# Tuning a nanobody against a HigA antidote protein

The target is a bacterial addiction module antidote protein of the HigA family.

Target sequence: MDIYNPCHPGEILREEYLKPLGLSVTEAALKLGITRKTLSAIINERSGISPVMALKPAKAFNTTPDLWTGMQSQYDLWQAKQTTKLDDVQIMYG

Starting nanobody, numbered sequentially along the chain: QVQLVESGGGLVQVGGSLRLSCVVSGSDFRLHLVGWYRQAPGKRREMVADILGSRYIRYAGSVKGRFTISRDNAKKTSYLQMNNVKPEDTGVYYCRLESSDSYWGQGTQVTVSS

Co-folded model of the target and the binder:
């Protein structure tokens, strides 16, 4: 999968779920069983979605948890690629 | 009873264009990931593109810049616009809806001729 600058999972949660469903941060946090502070950090892209956290929107919105962990993994990998030097890593095949 | 029906497949010349459609029934379409996959004879089914809402869109490297995935939630339909097609794009194209379970259509054949 070749993904360029993938969306943060919080952007997707905010823009594709909360806004279209008309849910306030307070209302969504209550229904997700988390604090407003925790939800705000995620949807403002200051915090990622852990595997434990991924279970909650998966249940709430009838998705797989893999959707959320996959988004987070792709985002993290892209961010790491922008800043990580691999010059000290040696090829061990072929 | 979720059902997916692909259409729009057929014969297309190299460099040409074709638009595939996938109509979904029996689901809460708007909230779920819709994907297009393809399978050439003797090869594994591979992801081509998928879309969630208007902002989460992914493409396989081999089709990026040539194919465009979209969705119309009112019609519960996903589209795959295939431009500048190549012989390697030949295969059966499947639509997938991913919720807590995965649902697949029966596929539509695309054949690219030179």
């Amino acid at each position: 999968m070749d993904i360029y600058n993938p969306c943060h999972p919080g952007e997707i949660l905010r823009e594709e779920y909360l806004k279209p469903l008309g849910l306030s941060v307070t209302e969504a946090a209550l229904k997700l069983g988390i604090t407003r502070k925790t939800l705000s950090a995620i949807i403002n892209e200051r915090s990622g979605i852990s595997p434990v956290m991924a279970l909650k929107p998966a249940k709430a919105f009838n998705t797989t948890p893999d959707l959320w962990t996959g988004m987070q993994s792709q985002y993290d990998l892209w961010q790491a690629k922008q800043t990580t030097k691999l010059d000290d890593v040696q090829i061990m095949y072929g | 009873q979720v059902q997916l029906v692909e259409s729009g497949g057929g014969l297309v010349q190299v460099g040409g264009s074709l638009r595939l459609s996938c109509v979904v029934s029996g689901s809460d379409f708007r909230l779920h990931l819709v994907g297009w996959y393809r399978q050439a004879p003797g090869k594994r089914r591979e992801m081509v593109a998928d879309i969630l809402g208007s902002r989460y869109i992914r493409y396989a490297g081999s089709v990026k810049g040539r194919f465009t995935i979209s969705r119309d939630n009112a019609k519960k339909t996903s589209y795959l616009q295939m431009n500048n097609v190549k012989p390697e794009d030949t295969g059966v194209y499947y639509c997938r809806l991913e919720s807590s379970d995965s649902y697949w259509g029966q596929g539509t054949q695309v054949t690219v001729s030179s």

All structures and binding outcomes here are computed predictions, not measurements.

## Round 1: L31M and R55V

The binder's L31, in CDR1, rests against target Y17, while R55, in CDR2, forms salt bridges with target E11 and E15 and a backbone hydrogen bond to E16. Together, L31M and R55V reduce predicted binding. M31 additionally reaches target L21, but V55 trades all of arginine's contacts for one with C7, which may explain the decline.

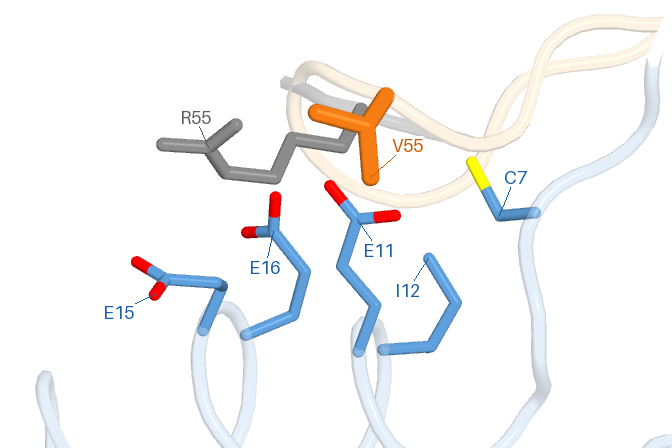
R55V near target C7, E11, I12, E15 and E16, with the old side chain gray, the new one orange and target residues blue. Throughout, dashed lines are the polar contacts of just the one model drawn; a bond that most other predictions lack is treated as absent in the text.

## Round 2: R55A, Y59N and S100G

Alongside R55, this round changes Y59, which grazes target M1 and D2, and CDR3's S100, which hydrogen-bonds to target N62. Predicted binding suffers badly, and the variant has no reliable placement. Stripping two interacting side chains at once may be too costly.

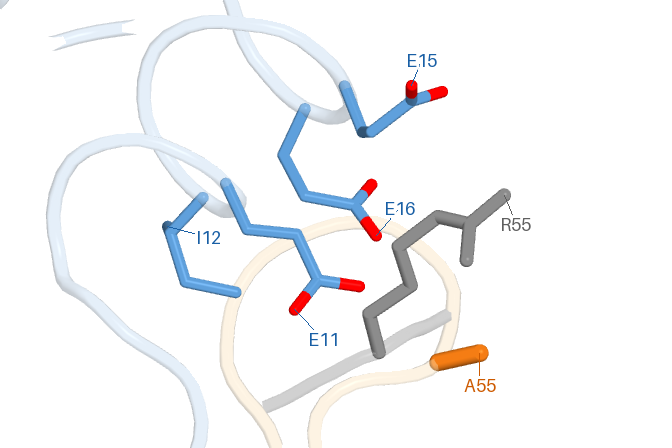
R55A, laid onto the earlier design's pose, near target E11, I12, E15 and E16.

## Round 3: L52Y

The binder's L52, in CDR2, nestles against target Y17 and L67. In the model, L52Y hurts binding severely, leaving no trustworthy pose. Tyrosine is probably too bulky for this hydrophobic spot.

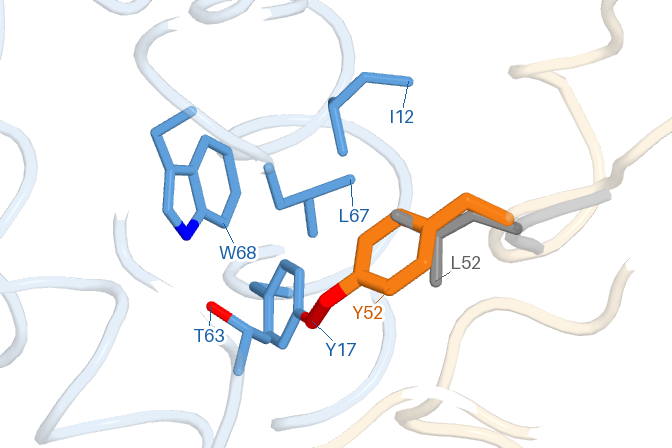
L52Y among target I12, Y17, T63, L67 and W68.

## Round 4: L52F and Y59F

Phenylalanine replaces both that leucine and the peripheral Y59. Predicted binding is far down, again without a dependable pose. F52 lacks tyrosine's hydroxyl, so the ring itself looks like the problem, though Y59F could contribute.

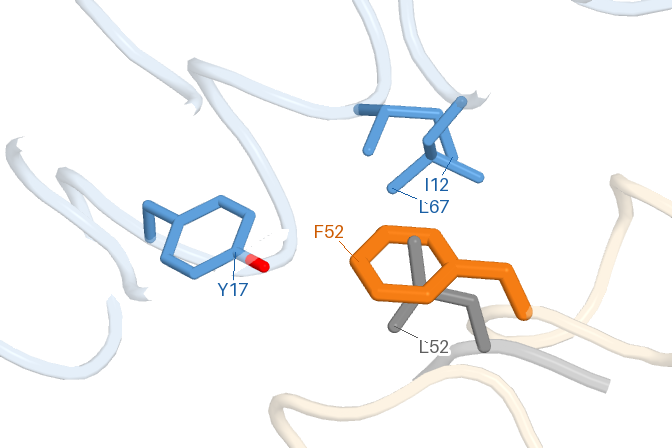
L52F beside target I12, Y17 and L67.

## Round 5: S54H

The binder's S54 hydrogen-bonds to target E16 through both backbone and side chain. With S54H, binding is likely neither stronger nor weaker. Only the backbone bond survives, suggesting that the serine hydroxyl is dispensable. The starting design remains the current lead.

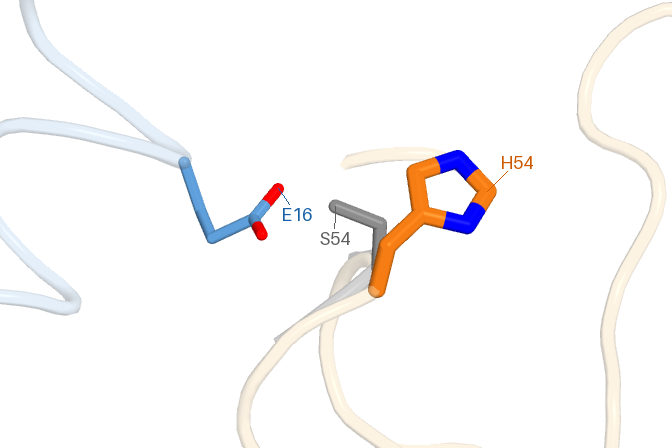
S54H next to target E16.

## Round 6: H32Q, S54R and R55L

The binder's H32 hydrogen-bonds to the backbone of target N62, while S54 and R55 engage the helix bearing E11, E15 and E16. These substitutions improve predicted binding, and all three enter the current lead.

Q32 only brushes N62, and R54 keeps the backbone bond to E16. L55 gives up the salt bridges but lies against target E11, I12 and E15. Hydrophobic packing may be worth more here than exposed charge pairs, although no single substitution can take the credit.

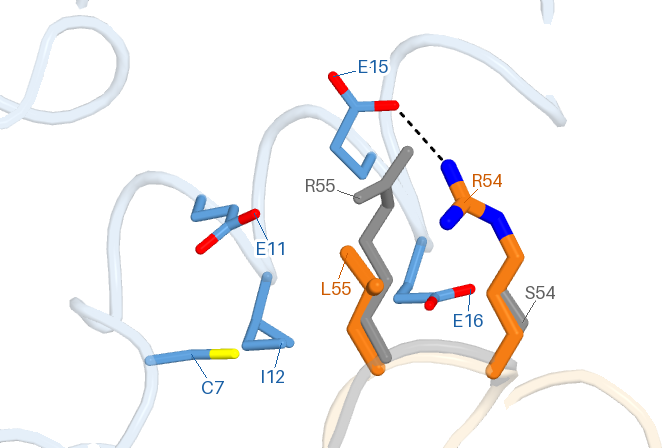
R55L and S54R near target C7, E11, I12, E15 and E16.

## Round 7: S100N

The binder's S100 hydrogen-bonds to target N62 through its backbone and side chain. With S100N, predicted binding is unaffected. Asparagine, also small and polar, makes both bonds, and the lead keeps serine.

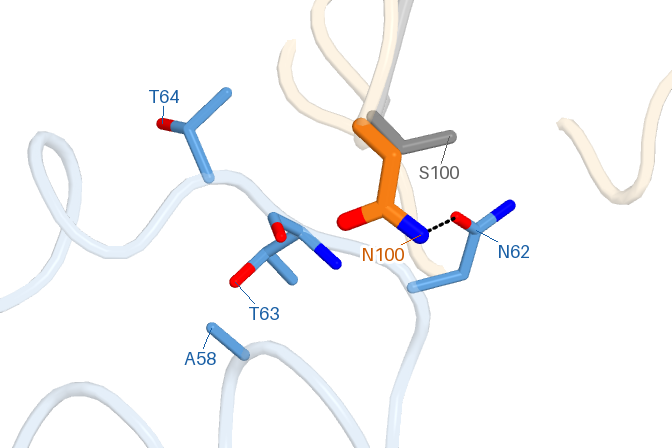
S100N near target A58, N62, T63 and T64.

## Round 8: R30Y and L52R

The binder's R30 skims target P20 and L21, and L52 still sits against Y17 and L67. The pair hurts predicted binding severely, and no convincing pose emerges. A long, charged residue at hydrophobic position 52 is the likelier culprit, but R30Y cannot be cleared.

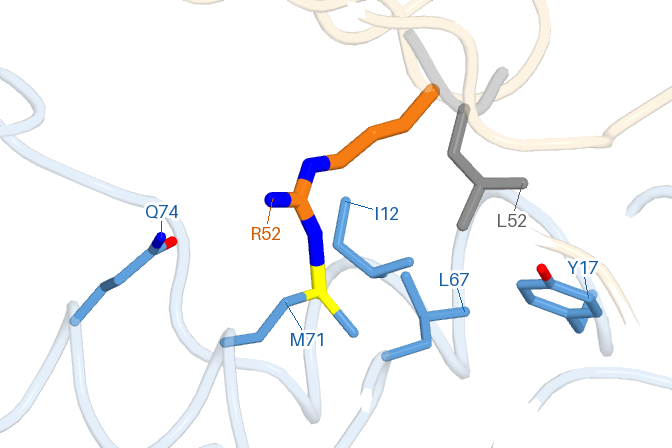
L52R among target I12, Y17, L67, M71 and Q74.

## Round 9: L31F

The binder's L31 leans on target Y17 and bonds to it through the backbone. With L31F alone, predicted binding is up, giving a new lead. F31 keeps both interactions and extends to target P20 and L21. The broad ring appears to cover this nonpolar patch more fully than leucine does.

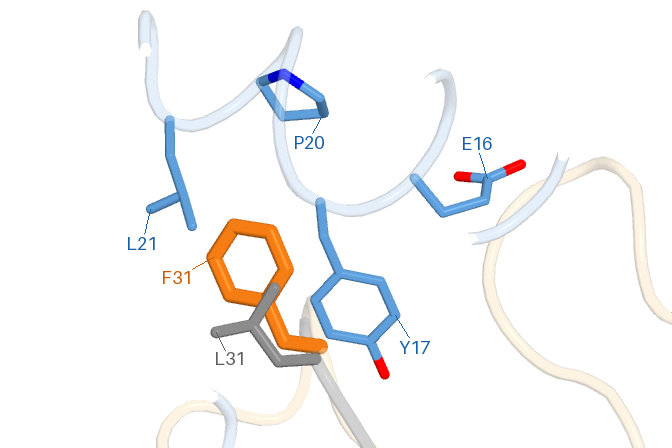
L31F beside target E16, Y17, P20 and L21.

## Round 10: L33V and S99R

The binder's L33 is at the edge of contact with target L67, and S99 rests against N62. The likely effect on binding is negligible, so neither substitution is kept. V33 settles onto L67 as binder L52 leaves it, perhaps an even trade, while R99 merely grazes target N62 through T64.

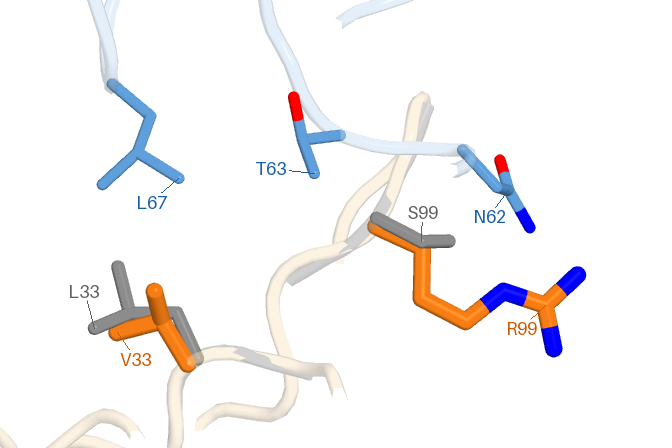
S99R and L33V near target N62, T63 and L67.

## Round 11: L55V and S99R

S99R returns, this time with valine replacing the L55 that covers target E11, I12 and E15. This variant reduces predicted binding. V55 keeps the same partners and R99 gains a backbone bond to target T64, so the contacts offer no clear explanation. The shorter valine may simply fit less snugly.

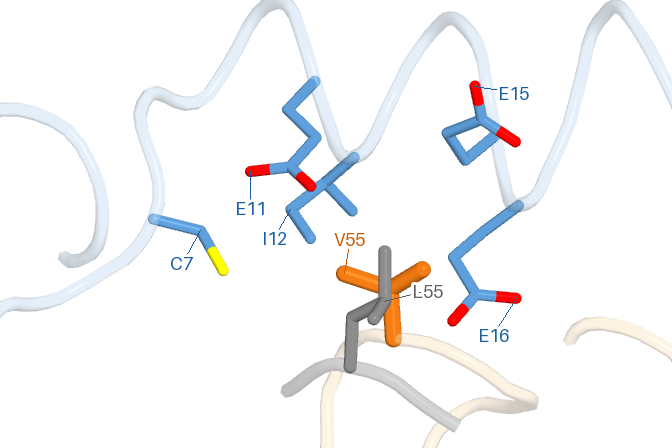
L55V near target C7, E11, I12, E15 and E16.

## Round 12: D28I, F31L and L55R

The binder's D28 has no steady partner, while F31 and L55, which lie on target Y17 and I12 among others, revert to their starting identities. Predicted binding suffers heavily.

I28 stays out of contact, and L31 loses target P20. R55 regains its salt bridges but lacks the I12 contact and the backbone bond to E16. Those charge pairs seem insufficient to offset the losses.

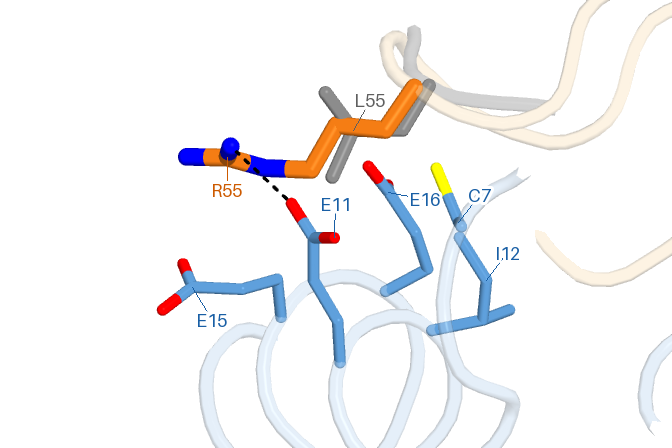
L55R near target C7, E11, I12, E15 and E16.

## Round 13: L52I, G53N and I57F

In CDR2, L52 contacts target Y17 and L67, while G53 and I57 lightly touch E16 and I3, respectively. The trio neither helps nor hurts predicted binding, and the lead stands. I52 retains leucine's partners and, like N53, meets E16, while F57 remains peripheral. Position 52 apparently tolerates another leucine-sized hydrophobe.

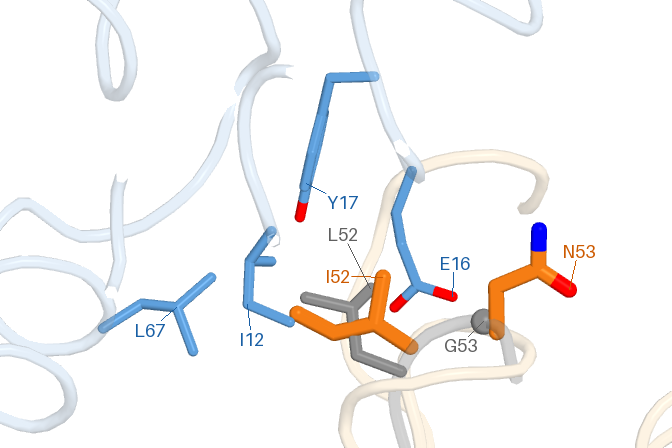
L52I and G53N near target I12, E16, Y17 and L67.

## Round 14: L33P and V34I

The binder's L33 only skims target L67, and V34 makes no lasting contact. Predicted binding is up, and both substitutions are carried forward.

P33 takes over the L67 contact from binder L52, while I34 stays off the interface. Binder Q32 gains a hydrogen bond to the target's F61 backbone and L55 reaches C7, though F31 slips off P20. Proline may stiffen CDR1 in a useful shape, or isoleucine may support it from within.

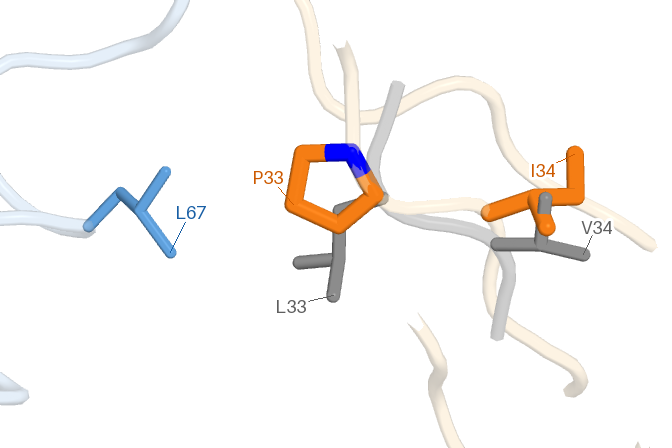
L33P and V34I with target L67.

## Round 15: F31L, L52F and S100Y

In the current lead, F31 covers target Y17 and L21, L52 meets E16 and Y17, and S100 hovers near N62 through T64. Binding is likely to get much weaker.

Y100 spreads across target A58, K59, N62, T63 and P65. However, L31 keeps only its backbone bond, and F52 shifts off Y17 toward I12 and L67. The lost packing around Y17 plausibly outweighs anything tyrosine adds.

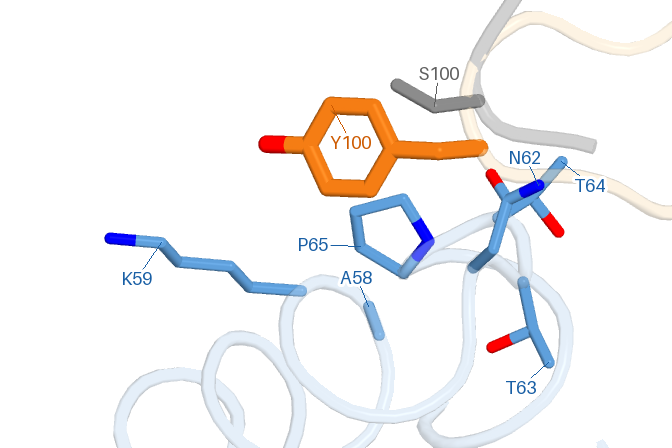
S100Y among target A58, K59, N62, T63, T64 and P65.

## Round 16: R30K and S99R

The binder's R30 and S99 are marginal, near target P20 and N62 through T64, respectively. Changing both reduces predicted binding. K30 loses touch with the target, but R99 settles against N62 and binder E98 gains a hydrogen bond to T64. The contacts do not account for the drop.

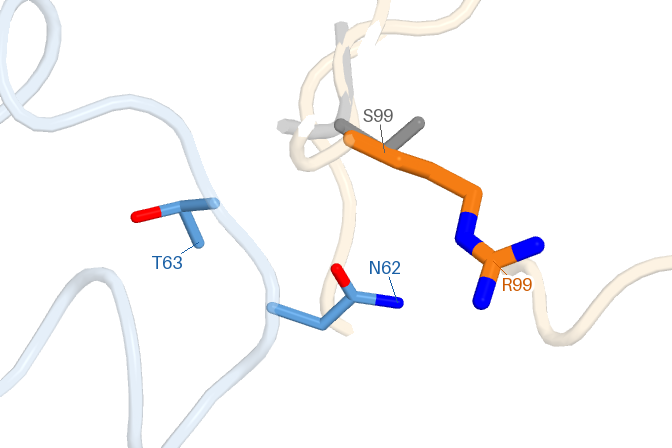
S99R beside target N62 and T63.

## Round 17: R30Y, L55K and S100N

Two fringe residues, R30 and S100, change along with L55, which spans target C7, E11, I12 and E15. Predicted binding suffers greatly. Y30 finds no steady partner and N100 stays marginal. K55 forms a salt bridge with E11 but loses I12 and E15, again suggesting that charge is a poor substitute for leucine's fit.

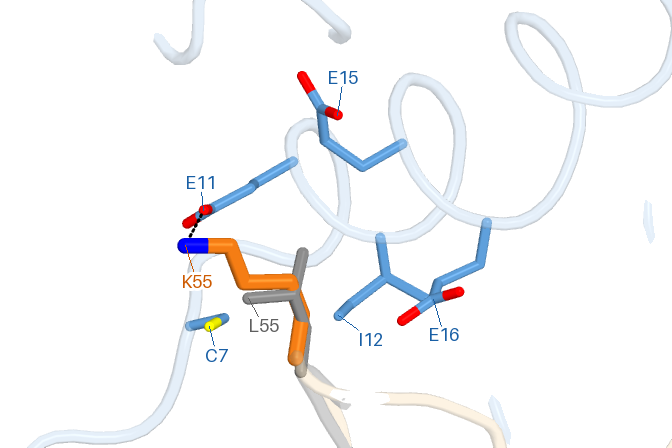
L55K near target C7, E11, I12, E15 and E16.

## Round 18: R30W, F31M and Y56F

The binder's R30 grazes target P20, F31 covers Y17 and L21, and Y56 lies on L67 and M71. These substitutions hurt predicted binding. W30 stays peripheral, M31 keeps its partners and adds target F61, and F56 contacts what tyrosine did. With no obvious contact lost, the cause is unclear, though flexible methionine may fit less well than a ring.

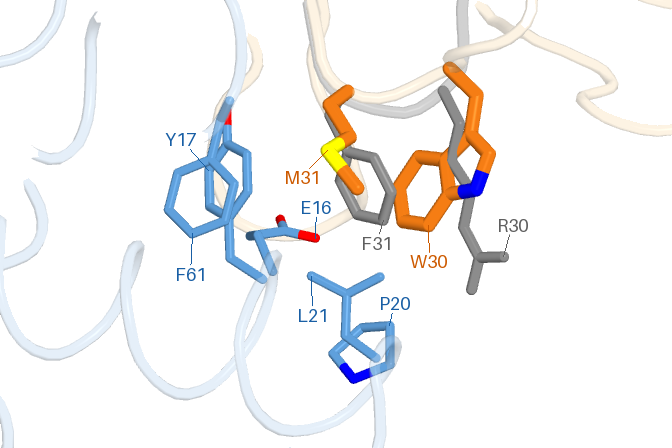
F31M and R30W near target E16, Y17, P20, L21 and F61.

## Round 19: Q32T

The binder's Q32 hydrogen-bonds to the target backbone at both F61 and N62. With Q32T, predicted binding is down. T32 keeps only the N62 bond, and binder L52 loses contact with E16. Threonine is probably too short to bridge both backbone sites.

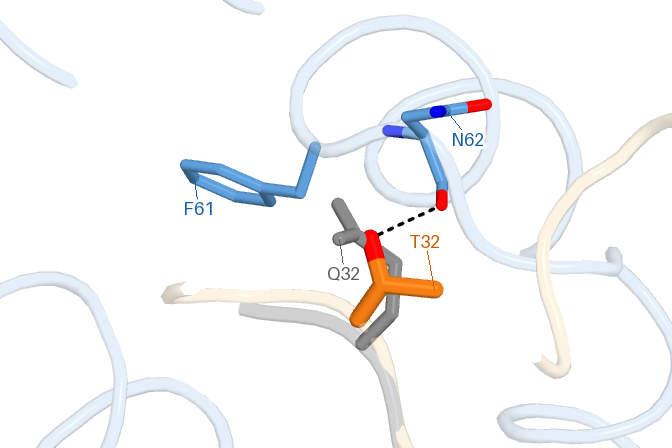
Q32T beside target F61 and N62.

## What this target wants

The best design comes from round 14 and carries L31F, H32Q, L33P, V34I, S54R and R55L. It is predicted to bind far better than the start, with moderate confidence in the modelled interface.

Final sequence: QVQLVESGGGLVQVGGSLRLSCVVSGSDFRFQPIGWYRQAPGKRREMVADILGRLYIRYAGSVKGRFTISRDNAKKTSYLQMNNVKPEDTGVYYCRLESSDSYWGQGTQVTVSS

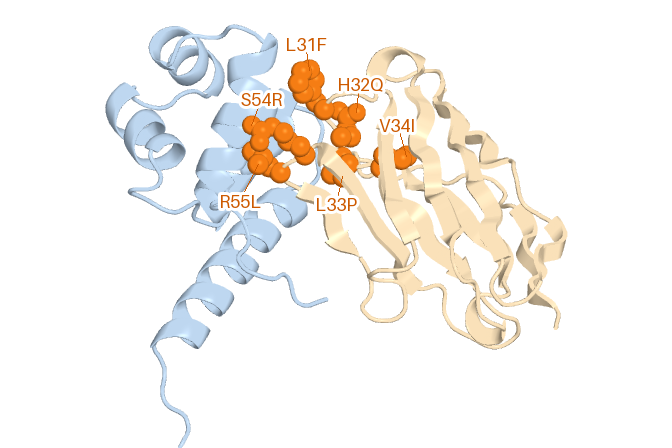
The whole final complex, with the target pale blue, the binder pale orange and side chains that differ from the start as orange spheres.

The predictions favor a largely hydrophobic interface carried by CDR1 and CDR2. In CDR1, they favor phenylalanine at 31 over target Y17 and L21, and glutamine at 32 to reach the F61 and N62 backbone. P33, against target L67, is favored as a pair with I34.

In CDR2, they favor a leucine-sized hydrophobe at 52 beside target Y17, and leucine at 55 against C7, E11, I12 and E15. Position 54 bonds to target E16 through its backbone and seems permissive. Binder Y56 covers target L67 and M71, while M47 and R58 meet the target's N-terminus, though none of these three was changed alone.

The models argue against rings or arginine at 52, shorter or positively charged replacements for L55, and smaller residues at 31 or 32. No variant altered at 30, 99 or 100 improves predicted binding, even when it adds contacts or salt bridges.